# Side-chain changes in a minibinder against S-adenosylmethionine decarboxylase

A phenylalanine on the N-terminal helix of S-adenosylmethionine decarboxylase, from the Patescibacteria group, marked the site examined here. Leucine and valine accompanied it along the helix, and a nearby helix and strand supplied aromatic and charged residues.

Target sequence: MEEKSALREVFHNSVLDTLTQSDAGLRQEYKEKQAWGLLASIDLHQCNREAITSPEKIRQFVYELCERIDMTRHGECLIERFGSGDLEGYSMFQFIETSCISAHFDEKVSNAAYIDIFSCKYFDPYQASEFAKEFFGAEDYTMTHVLRK

Starting binder, 68 residues: MSLAEYRWKKARILRFYRRAQRDIRAEAKRTGGSPAGERAELRALHADYMQALRTLLQMYEADLRAAQ

Modelled complex:
């Protein structure tokens, strides 16, 4: 058995996650397990600072995201800035007819965005993640999904 | 796997490879590691990367065959 360095092991794990990510496979699992819904938690890294500090861009992201994943917005997109010190930043919340989307943006420490999409209607979390990365100009992202049962 | 899914997975693996390269170089600089040790680690990483690309391509080709 070959031992890998810690840095090569991180690469290996990231590749495994990428190779096993599949909308077709996740969609099938969603049906087979009779899932009530899906949560996707997306962490964007090294975003464009202007985009994550602009309520207008954040609202535009939500509108375009909902179009891409076929979600119907319910009510206003709420965007507020609060927090103290390194935790200060914009937060966003959007009701959708199948649950909600929320996010927090950190331009003070890492230019990161933390985006949660929670829906009782299946959506493709891999395409949502790629769109979010593109929109906010992130260098990369990690994503975790949870079937709700 | 669609062609679009194949392409974004390929791009993502490349991004992880580039980050791992940067991390290996930064670690060597931080610890004062030898140039030979750094080169050996980077060669091993490159082999890992090439294997990842082969695996991804094999998965894509298998899906194309199954669709016929």
């Amino acid at each position: 058995m070959e031992e890998k360095s810690a840095l090569r092991e991180v690469f290996h794990n990231s590749v495994l996650d990428t190779l096993t990510q599949s909308d077709a496979g996740l969609r099938q699992e969603y049906k087979e397990k009779q899932a009530w819904g899906l949560l996707a938690s997306i962490d964007l890294h090294q975003c464009n600072r202007e985009a994550i500090t602009s309520p207008e861009k954040i609202r535009q992201f939500v509108y375009e995201l909902c179009e891409r994943i076929d979600m119907t917005r319910h009510g206003e997109c709420l965007i507020e800035r609060f927090g103290s010190g390194d935790l200060e930043g914009y937060s966003m919340f959007q009701f959708i007819e199948t649950s909600c989307i929320s996010a927090h943006f950190d331009e003070k420490v890492s230019n990161a965005a933390y985006i949660d999409i929670f829906s009782c209607k299946y959506f493709d979390p891999y395409q949502a993640s790629e769109f979010a990365k593109e929109f906010f100009g992130a260098e990369d992202y990690t994503m975790t999904h949870v079937l709700r049962k | 796997m669609s062609l679009a899914e194949y392409r974004w997975k390929k791009a993502r693996i490349l991004r992880f490879y580039r980050r791992a390269q940067r991390d290996i170089r930064a670690e060597a600089k931080r610890t004062g590691g030898s140039p030979a040790g750094e080169r050996a680690e980077l060669r091993a990483l490159h082999a890992d990367y090439m294997q990842a690309l082969r695996t991804l391509l094999q998965m894509y080709e298998a899906d194309l065959r199954a669709a016929q």

All structures and binding outcomes were computed predictions, not measurements.

Two binder helices met the site. Helix 1 placed Phe16 and Tyr17 against target Phe11, while helix 2 ran along target Arg8, Phe11, Val15 and Leu19. Each round mutated the best design so far, and mutations were carried forward only where stated.

## Round 1

With K9H/R12K/T55S, predicted binding was essentially unchanged. Binder His9 kept the hydrogen bond from Lys9 to the target's Gln21 backbone and added one to the Thr18 backbone. However, binder Lys12 lost the arginine's hydrogen bond to Thr18, and the smaller Ser55 left target Leu19. Gains and losses may have cancelled.

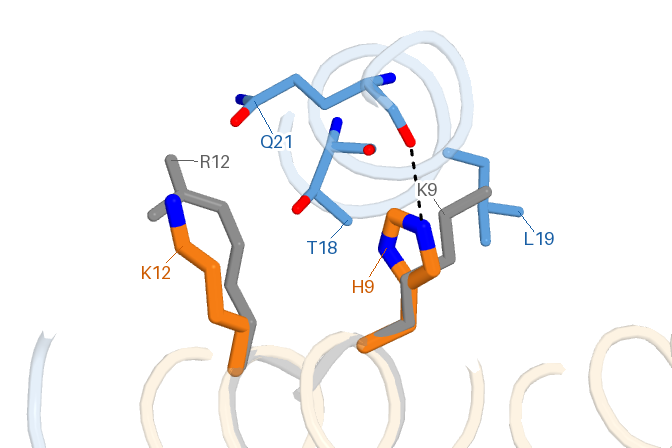
K9H and R12K near target Thr18, Leu19 and Gln21, with the old binder laid onto the new pose (old side chains gray, new ones orange, target residues blue). These views use one predicted model apiece and draw its polar contacts as dashes; the text goes by what most predictions agree on, which may be fewer bonds.

## Round 2

As for E5R/R12K/E41K, the binder was predicted to bind far worse. No reliable pose emerged. Binder Glu5 had only grazed the target, and R12K had been tolerated in round 1. Suspicion therefore fell on binder position 41, where a glutamate hydrogen-bonded to target Ser5 became a positive lysine, although no mutation was isolated.

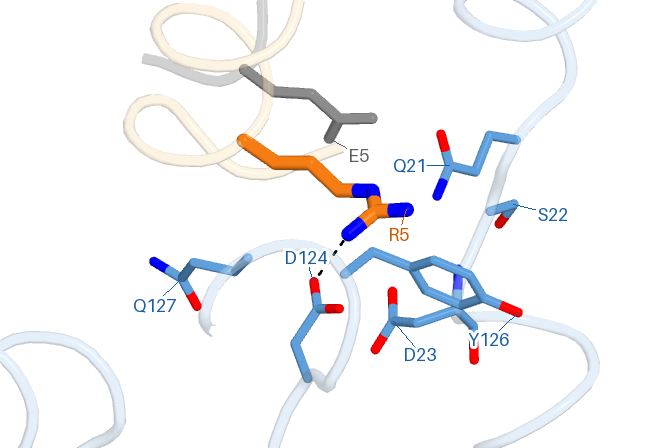
E5R near target Gln21, Ser22, Asp23 and Tyr126.

## Round 3

In the modelled complex, E5I/A44Q/A52E bound less favorably than the best design so far. Binder Ile5 gained packing on target Ser22 and Tyr126, Gln44 stayed against target Arg8, and Glu52 hydrogen-bonded to target His12. These contacts did not explain the decline, though placing a carboxylate against the target's nonpolar Phe11 and Val15 may have been costly.

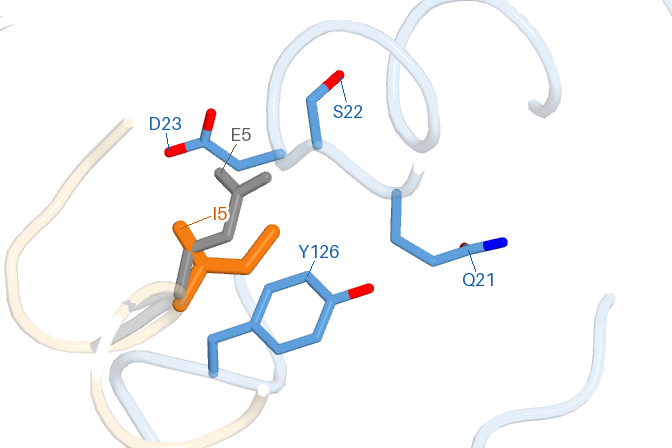
E5I near target Ser22, Asp23 and Tyr126, with the old binder laid onto the new pose.

## Round 4

The predicted affinity of R15Y/I24Y/L56M appeared lower than that of the best design so far. Binder Tyr15 reached target Tyr126, Tyr141 and Met143, where arginine had only brushed Tyr141. Binder Tyr24 and Met56 remained on target Leu7 and Leu19, respectively. The pose shifted, however, and binder Glu41 lost its hydrogen bond to target Ser5, suggesting that a gain at one end came at the other's expense.

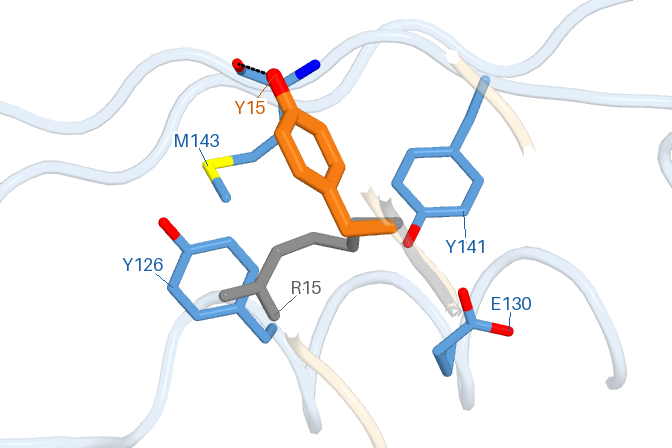
R15Y near target Tyr126, Tyr141 and Met143, with the old binder laid onto the new pose.

## Round 5

I13M/Y17F/I24D was flagged for a large predicted loss of affinity. The binder could not be placed with confidence. Its Ile13, Tyr17 and Ile24 had rested on target Val15, Phe11 and Leu7, respectively. Putting a charged aspartate against leucine was the harshest change chemically, but the other two mutations could also have contributed.

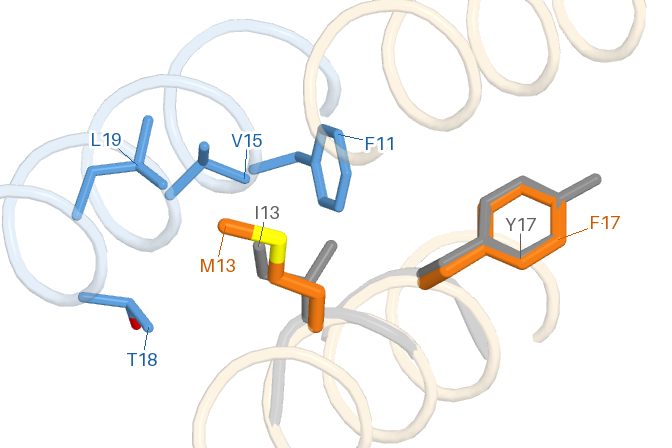
I13M and Y17F near target Phe11 and Val15, with the variant laid onto the earlier pose.

## Round 6

With W8R/F16L/R19K, binding was expected to stay about the same. Binder Arg8 kept the tryptophan's packing on target Tyr126, reached Glu130 and formed a salt bridge with target Asp23. Binder Leu16 retained target Phe11 and Ser14 and added Val15, while position 19 made no lasting contact either way. The new contacts brought no clear net benefit, and the starting design remained the best design so far.

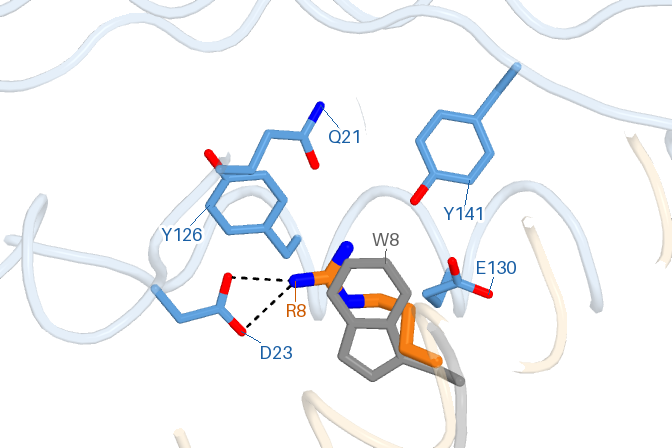
W8R near target Asp23, Tyr126 and Glu130.

## Round 7

As for R12L/E41Q/L45W, modelled binding ended up much worse. No dependable pose was found. Binder Leu12 could not reproduce the arginine's hydrogen bond to target Thr18, and Gln41 removed a charge beside target Ser5. Tryptophan may also have been too bulky for binder position 45, where leucine had fitted against target Arg8 and Phe11.

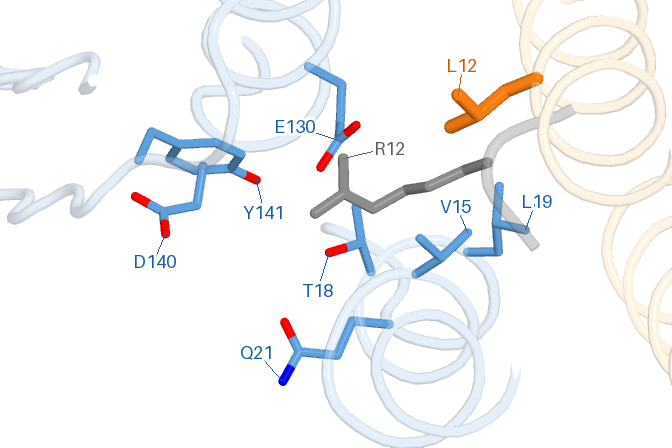
R12L near target Thr18, Asp140 and Tyr141.

## Round 8

The E5D/Y17K/I24T variant was computed to bind less favorably than the best design so far. Binder Asp5 hydrogen-bonded to target Gln127 in a shifted pose, and binder Trp8 left target Tyr126. Binder Lys17 still lay on target Phe11, but Thr24 scarcely reached target Leu7. Weaker nonpolar packing plausibly outweighed the new hydrogen bond.

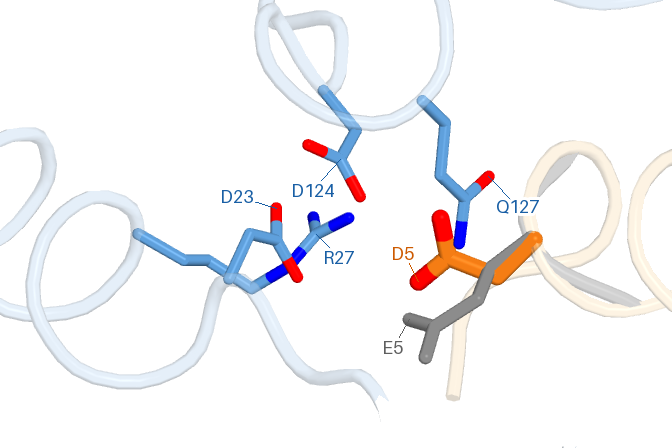
E5D near target Asp23, Asp124 and Gln127, with the old binder laid onto the new pose.

## Round 9

For W8R/F16L/A52Y, predicted affinity appeared higher than that of the best design so far. Binder Arg8 and Leu16 repeated their contacts from round 6. Binder Ala52 had touched only target Val15, whereas Tyr52 covered Phe11, His12, Val15 and Leu19 and hydrogen-bonded to His12.

Round 6 had shared the first two mutations without a gain, which pointed to the tyrosine, although that variant also carried R19K. An aromatic ring with a hydroxyl seemed well suited to a nonpolar patch edged by histidine. All three mutations were carried forward.

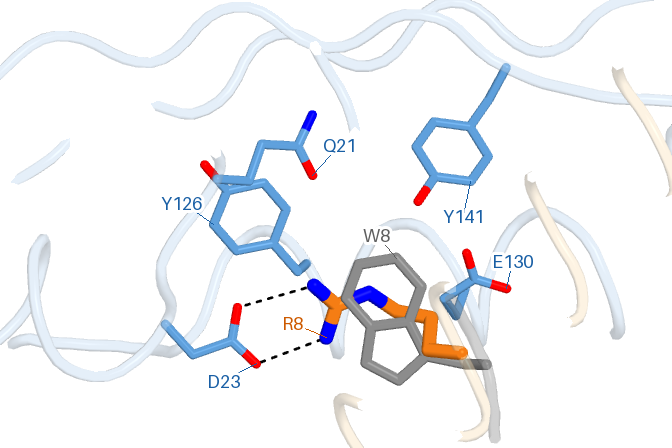
W8R near target Asp23, Tyr126 and Glu130.

## Round 10

Y17K/L45D was flagged for a steep drop in predicted affinity. It yielded no trustworthy pose. Binder Tyr17 and Leu45 had both packed on target Phe11, and both became charged. The likely cost was stripping water from charges beside an aromatic ring while giving up nonpolar cover.

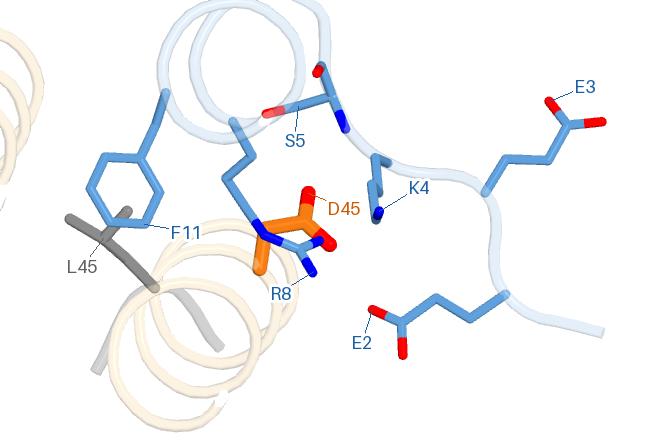
L45D near target Arg8 and Phe11, with the variant laid onto the earlier pose.

## Round 11

With L16A/Y17Q, predicted binding was compromised. Binder Ala16 only skimmed target Val15, abandoning Phe11 and Ser14, and Gln17 also lost Phe11. Binder Asp23 and Ile24 came off target Leu7. Target Asp140 exchanged its salt bridge with binder Arg12 for one with Arg19, which apparently did not make up for the lost packing.

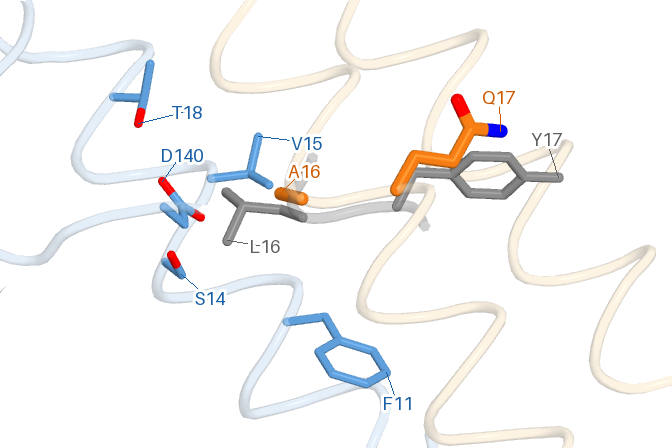
L16A and Y17Q near target Phe11, Ser14 and Val15.

## Round 12

As for R12K/L45A, the binder was predicted to bind far better. Binder Lys12 kept the arginine's packing on target Thr18 and salt bridge with Asp140, but traded the Thr18 hydrogen bond for one to the Tyr141 backbone. Binder Ala45 only grazed target Arg8 and Phe11, where leucine had packed on Phe11. Binder Asp48 regained contact with that ring, while Tyr52 left target Leu19.

Less bulk at position 45 may have let the helices settle differently. R12K had brought no gain in its earlier combinations, so its value may have depended on context. Neither mutation was isolated, and both were carried forward.

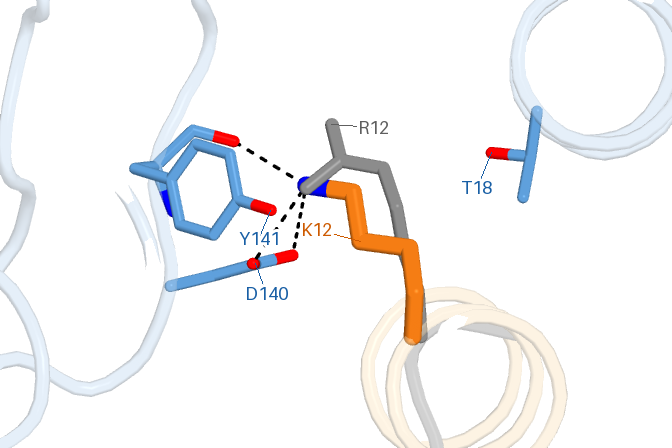
R12K near target Thr18, Asp140 and Tyr141.

## Round 13

In the modelled complex, K10R/I24L/A44P bound more favorably than the best design so far. Binder Leu24 kept the isoleucine's contact with target Leu7 and added target Arg8. Binder Pro44 lay on that arginine as alanine had, and position 10 stayed out of steady contact. Leucine's different branching offered a plausible, unproven explanation. All three mutations were carried forward.

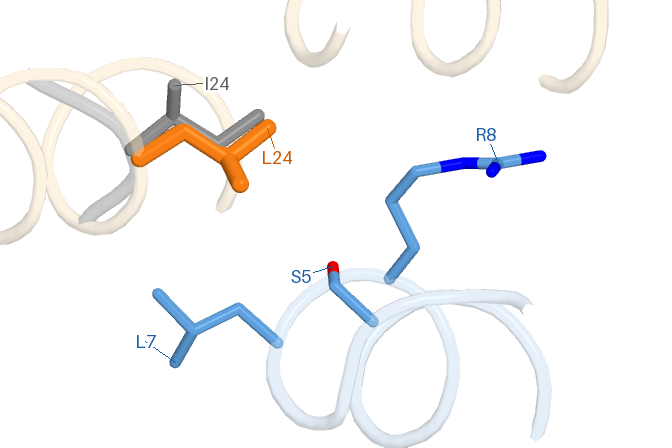
I24L near target Ser5, Leu7 and Arg8.

## Round 14

The expected affinity of R8L/P44D/A45Y was far below that of the best design so far. No convincing pose was obtained. Binder Leu8 could not form the salt bridge with target Asp23, and Asp44 replaced a compact residue resting on target Arg8. Binder Tyr45 put a large ring beside target Phe11, possibly crowding it, as suspected for tryptophan in round 7.

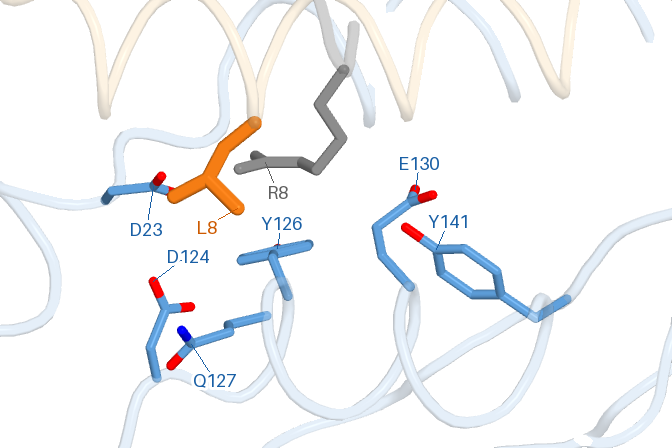
R8L near target Asp23, Tyr126 and Glu130, with the variant laid onto the earlier pose.

## Round 15

R22W/E41D was flagged for a large loss of computed affinity. Binder Trp22 gave up the arginine's salt bridge with target Glu139 and found no steady partner. The shorter binder Asp41 exchanged the hydrogen bond to target Ser5 for a salt bridge with Lys4, and binder Leu24 moved from target Arg8 to Lys4. The original polar contacts at both edges may have held the binder in a better position.

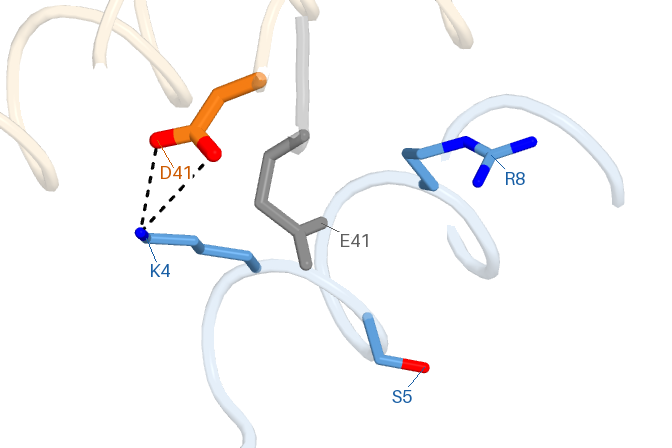
E41D near target Lys4, Ser5 and Arg8.

## Round 16

With A20Q/L24I/E41N, binding was expected to weaken. Binder Gln20 stayed on target Phe11, but Ile24 lost target Arg8 and hardly reached Leu7. Binder Asn41 hydrogen-bonded to target Lys4 instead of Ser5. Binder Glu27, Pro44 and Tyr49 also lost their packing, suggesting that this end of the interface had loosened.

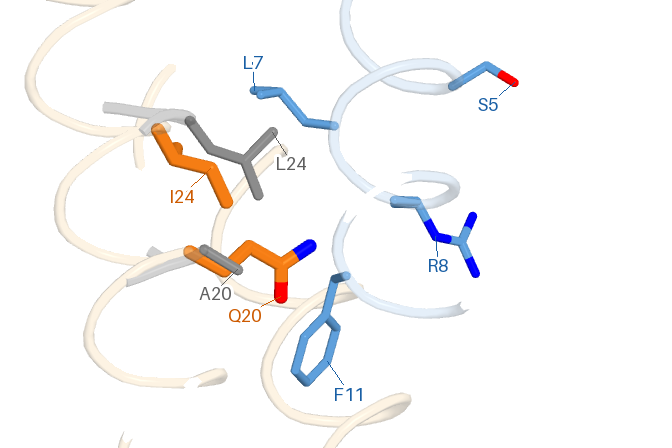
A20Q and L24I near target Leu7, Arg8 and Phe11.

## Round 17

As for K12S/P44L/A45D, predicted binding ended up far worse. The pose could not be established. Binder Ser12 lacked the length and charge that had linked lysine to target Asp140 and Tyr141. Binder Leu44 added bulk against target Arg8, and Asp45 again placed a carboxylate near target Phe11. Any of these could have contributed.

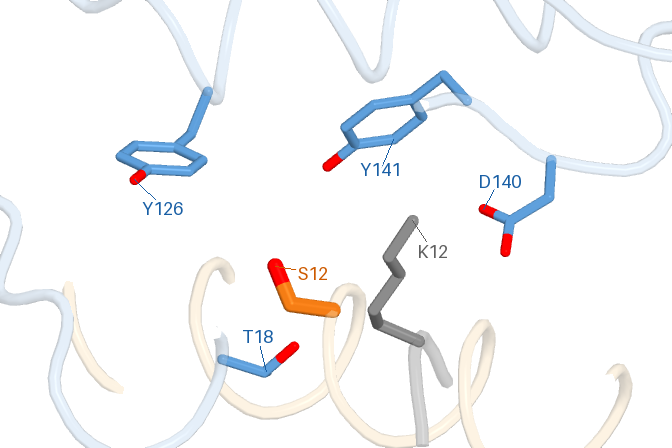
K12S near target Thr18, Asp140 and Tyr141, with the variant laid onto the earlier pose.

## Round 18

The E5Y/K12W/L56M variant was modelled as binding much less favorably than the best design so far. Its placement was unreliable. Binder Glu5 had hydrogen-bonded to the target's Asp23 backbone despite their like charges, and binder Leu56 had lain on target Leu19. Methionine had preserved that packing in round 4, making the bulky, uncharged Trp12, unable to pair with target Asp140, a likelier cause.

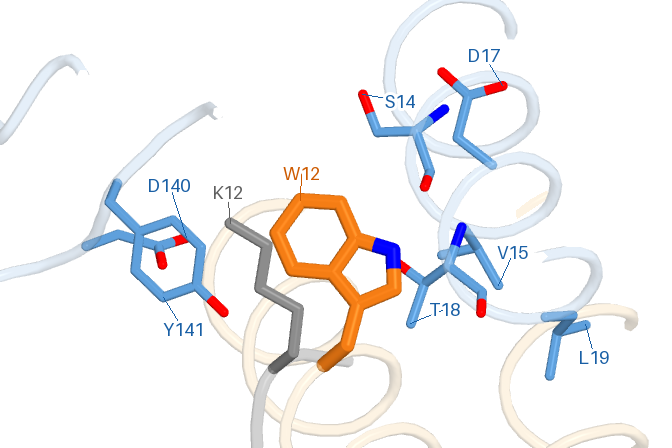
K12W near target Thr18, Asp140 and Tyr141, with the variant laid onto the earlier pose.

## Round 19

For R8A/K12P/D48N, predicted affinity appeared far lower than that of the best design so far. No credible pose resulted. The mutations removed the charges that had paired binder Arg8 with target Asp23, binder Lys12 with target Asp140, and binder Asp48 with target Arg8. Proline at position 12 may also have distorted helix 1.

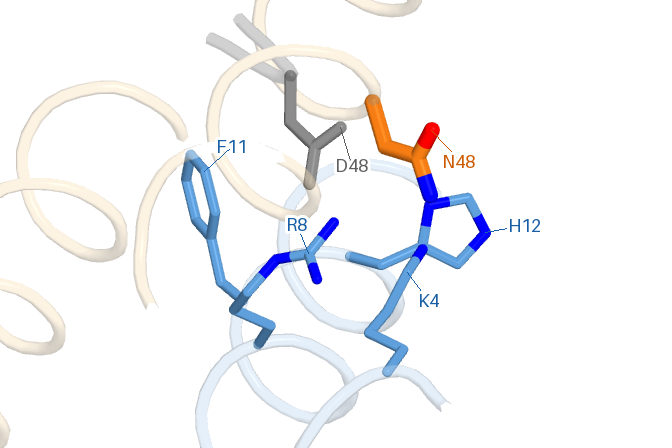
D48N near target Arg8, Phe11 and His12.

## Final design and requirements of the site

The best design overall came from round 13 and carried W8R/K10R/R12K/F16L/I24L/A44P/L45A/A52Y. It had a confidently modelled interface and was predicted to bind far better than the starting binder.

Final sequence: MSLAEYRRKRAKILRLYRRAQRDLRAEAKRTGGSPAGERAELRPAHADYMQYLRTLLQMYEADLRAAQ

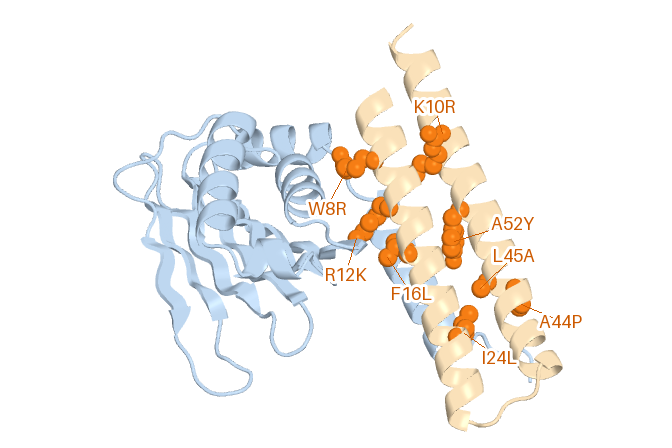
The final complex, with the target pale blue, the binder pale orange and side chains differing from the start shown as orange spheres.

The predictions favored nonpolar cover along the target's N-terminal helix. Binder Leu16, Tyr17, Ala20 and Tyr49 surrounded target Phe11, and binder Tyr52 joined them while hydrogen-bonding to target His12. Binder Leu24 lay on target Leu7, Ile13 on Val15, and Leu56 and Met59 on Leu19. Compact residues were favored at binder positions 44 and 45.

Around this core, the favored design matched the target's charges. Binder Arg8, Lys12, Arg15 and Arg22 faced the acidic edge formed by target Asp23, Glu130, Glu139 and Asp140. At the other end, binder Asp48 paired with target Arg8, and Glu41 hydrogen-bonded to target Ser5.

The predictions disfavored variants with an aromatic or acidic residue at binder position 45, a short polar residue at 24, an uncharged residue at 12, or any tested replacement of Glu5, Tyr17 or Glu41. Because mutations always came in groups, these preferences remained inferences.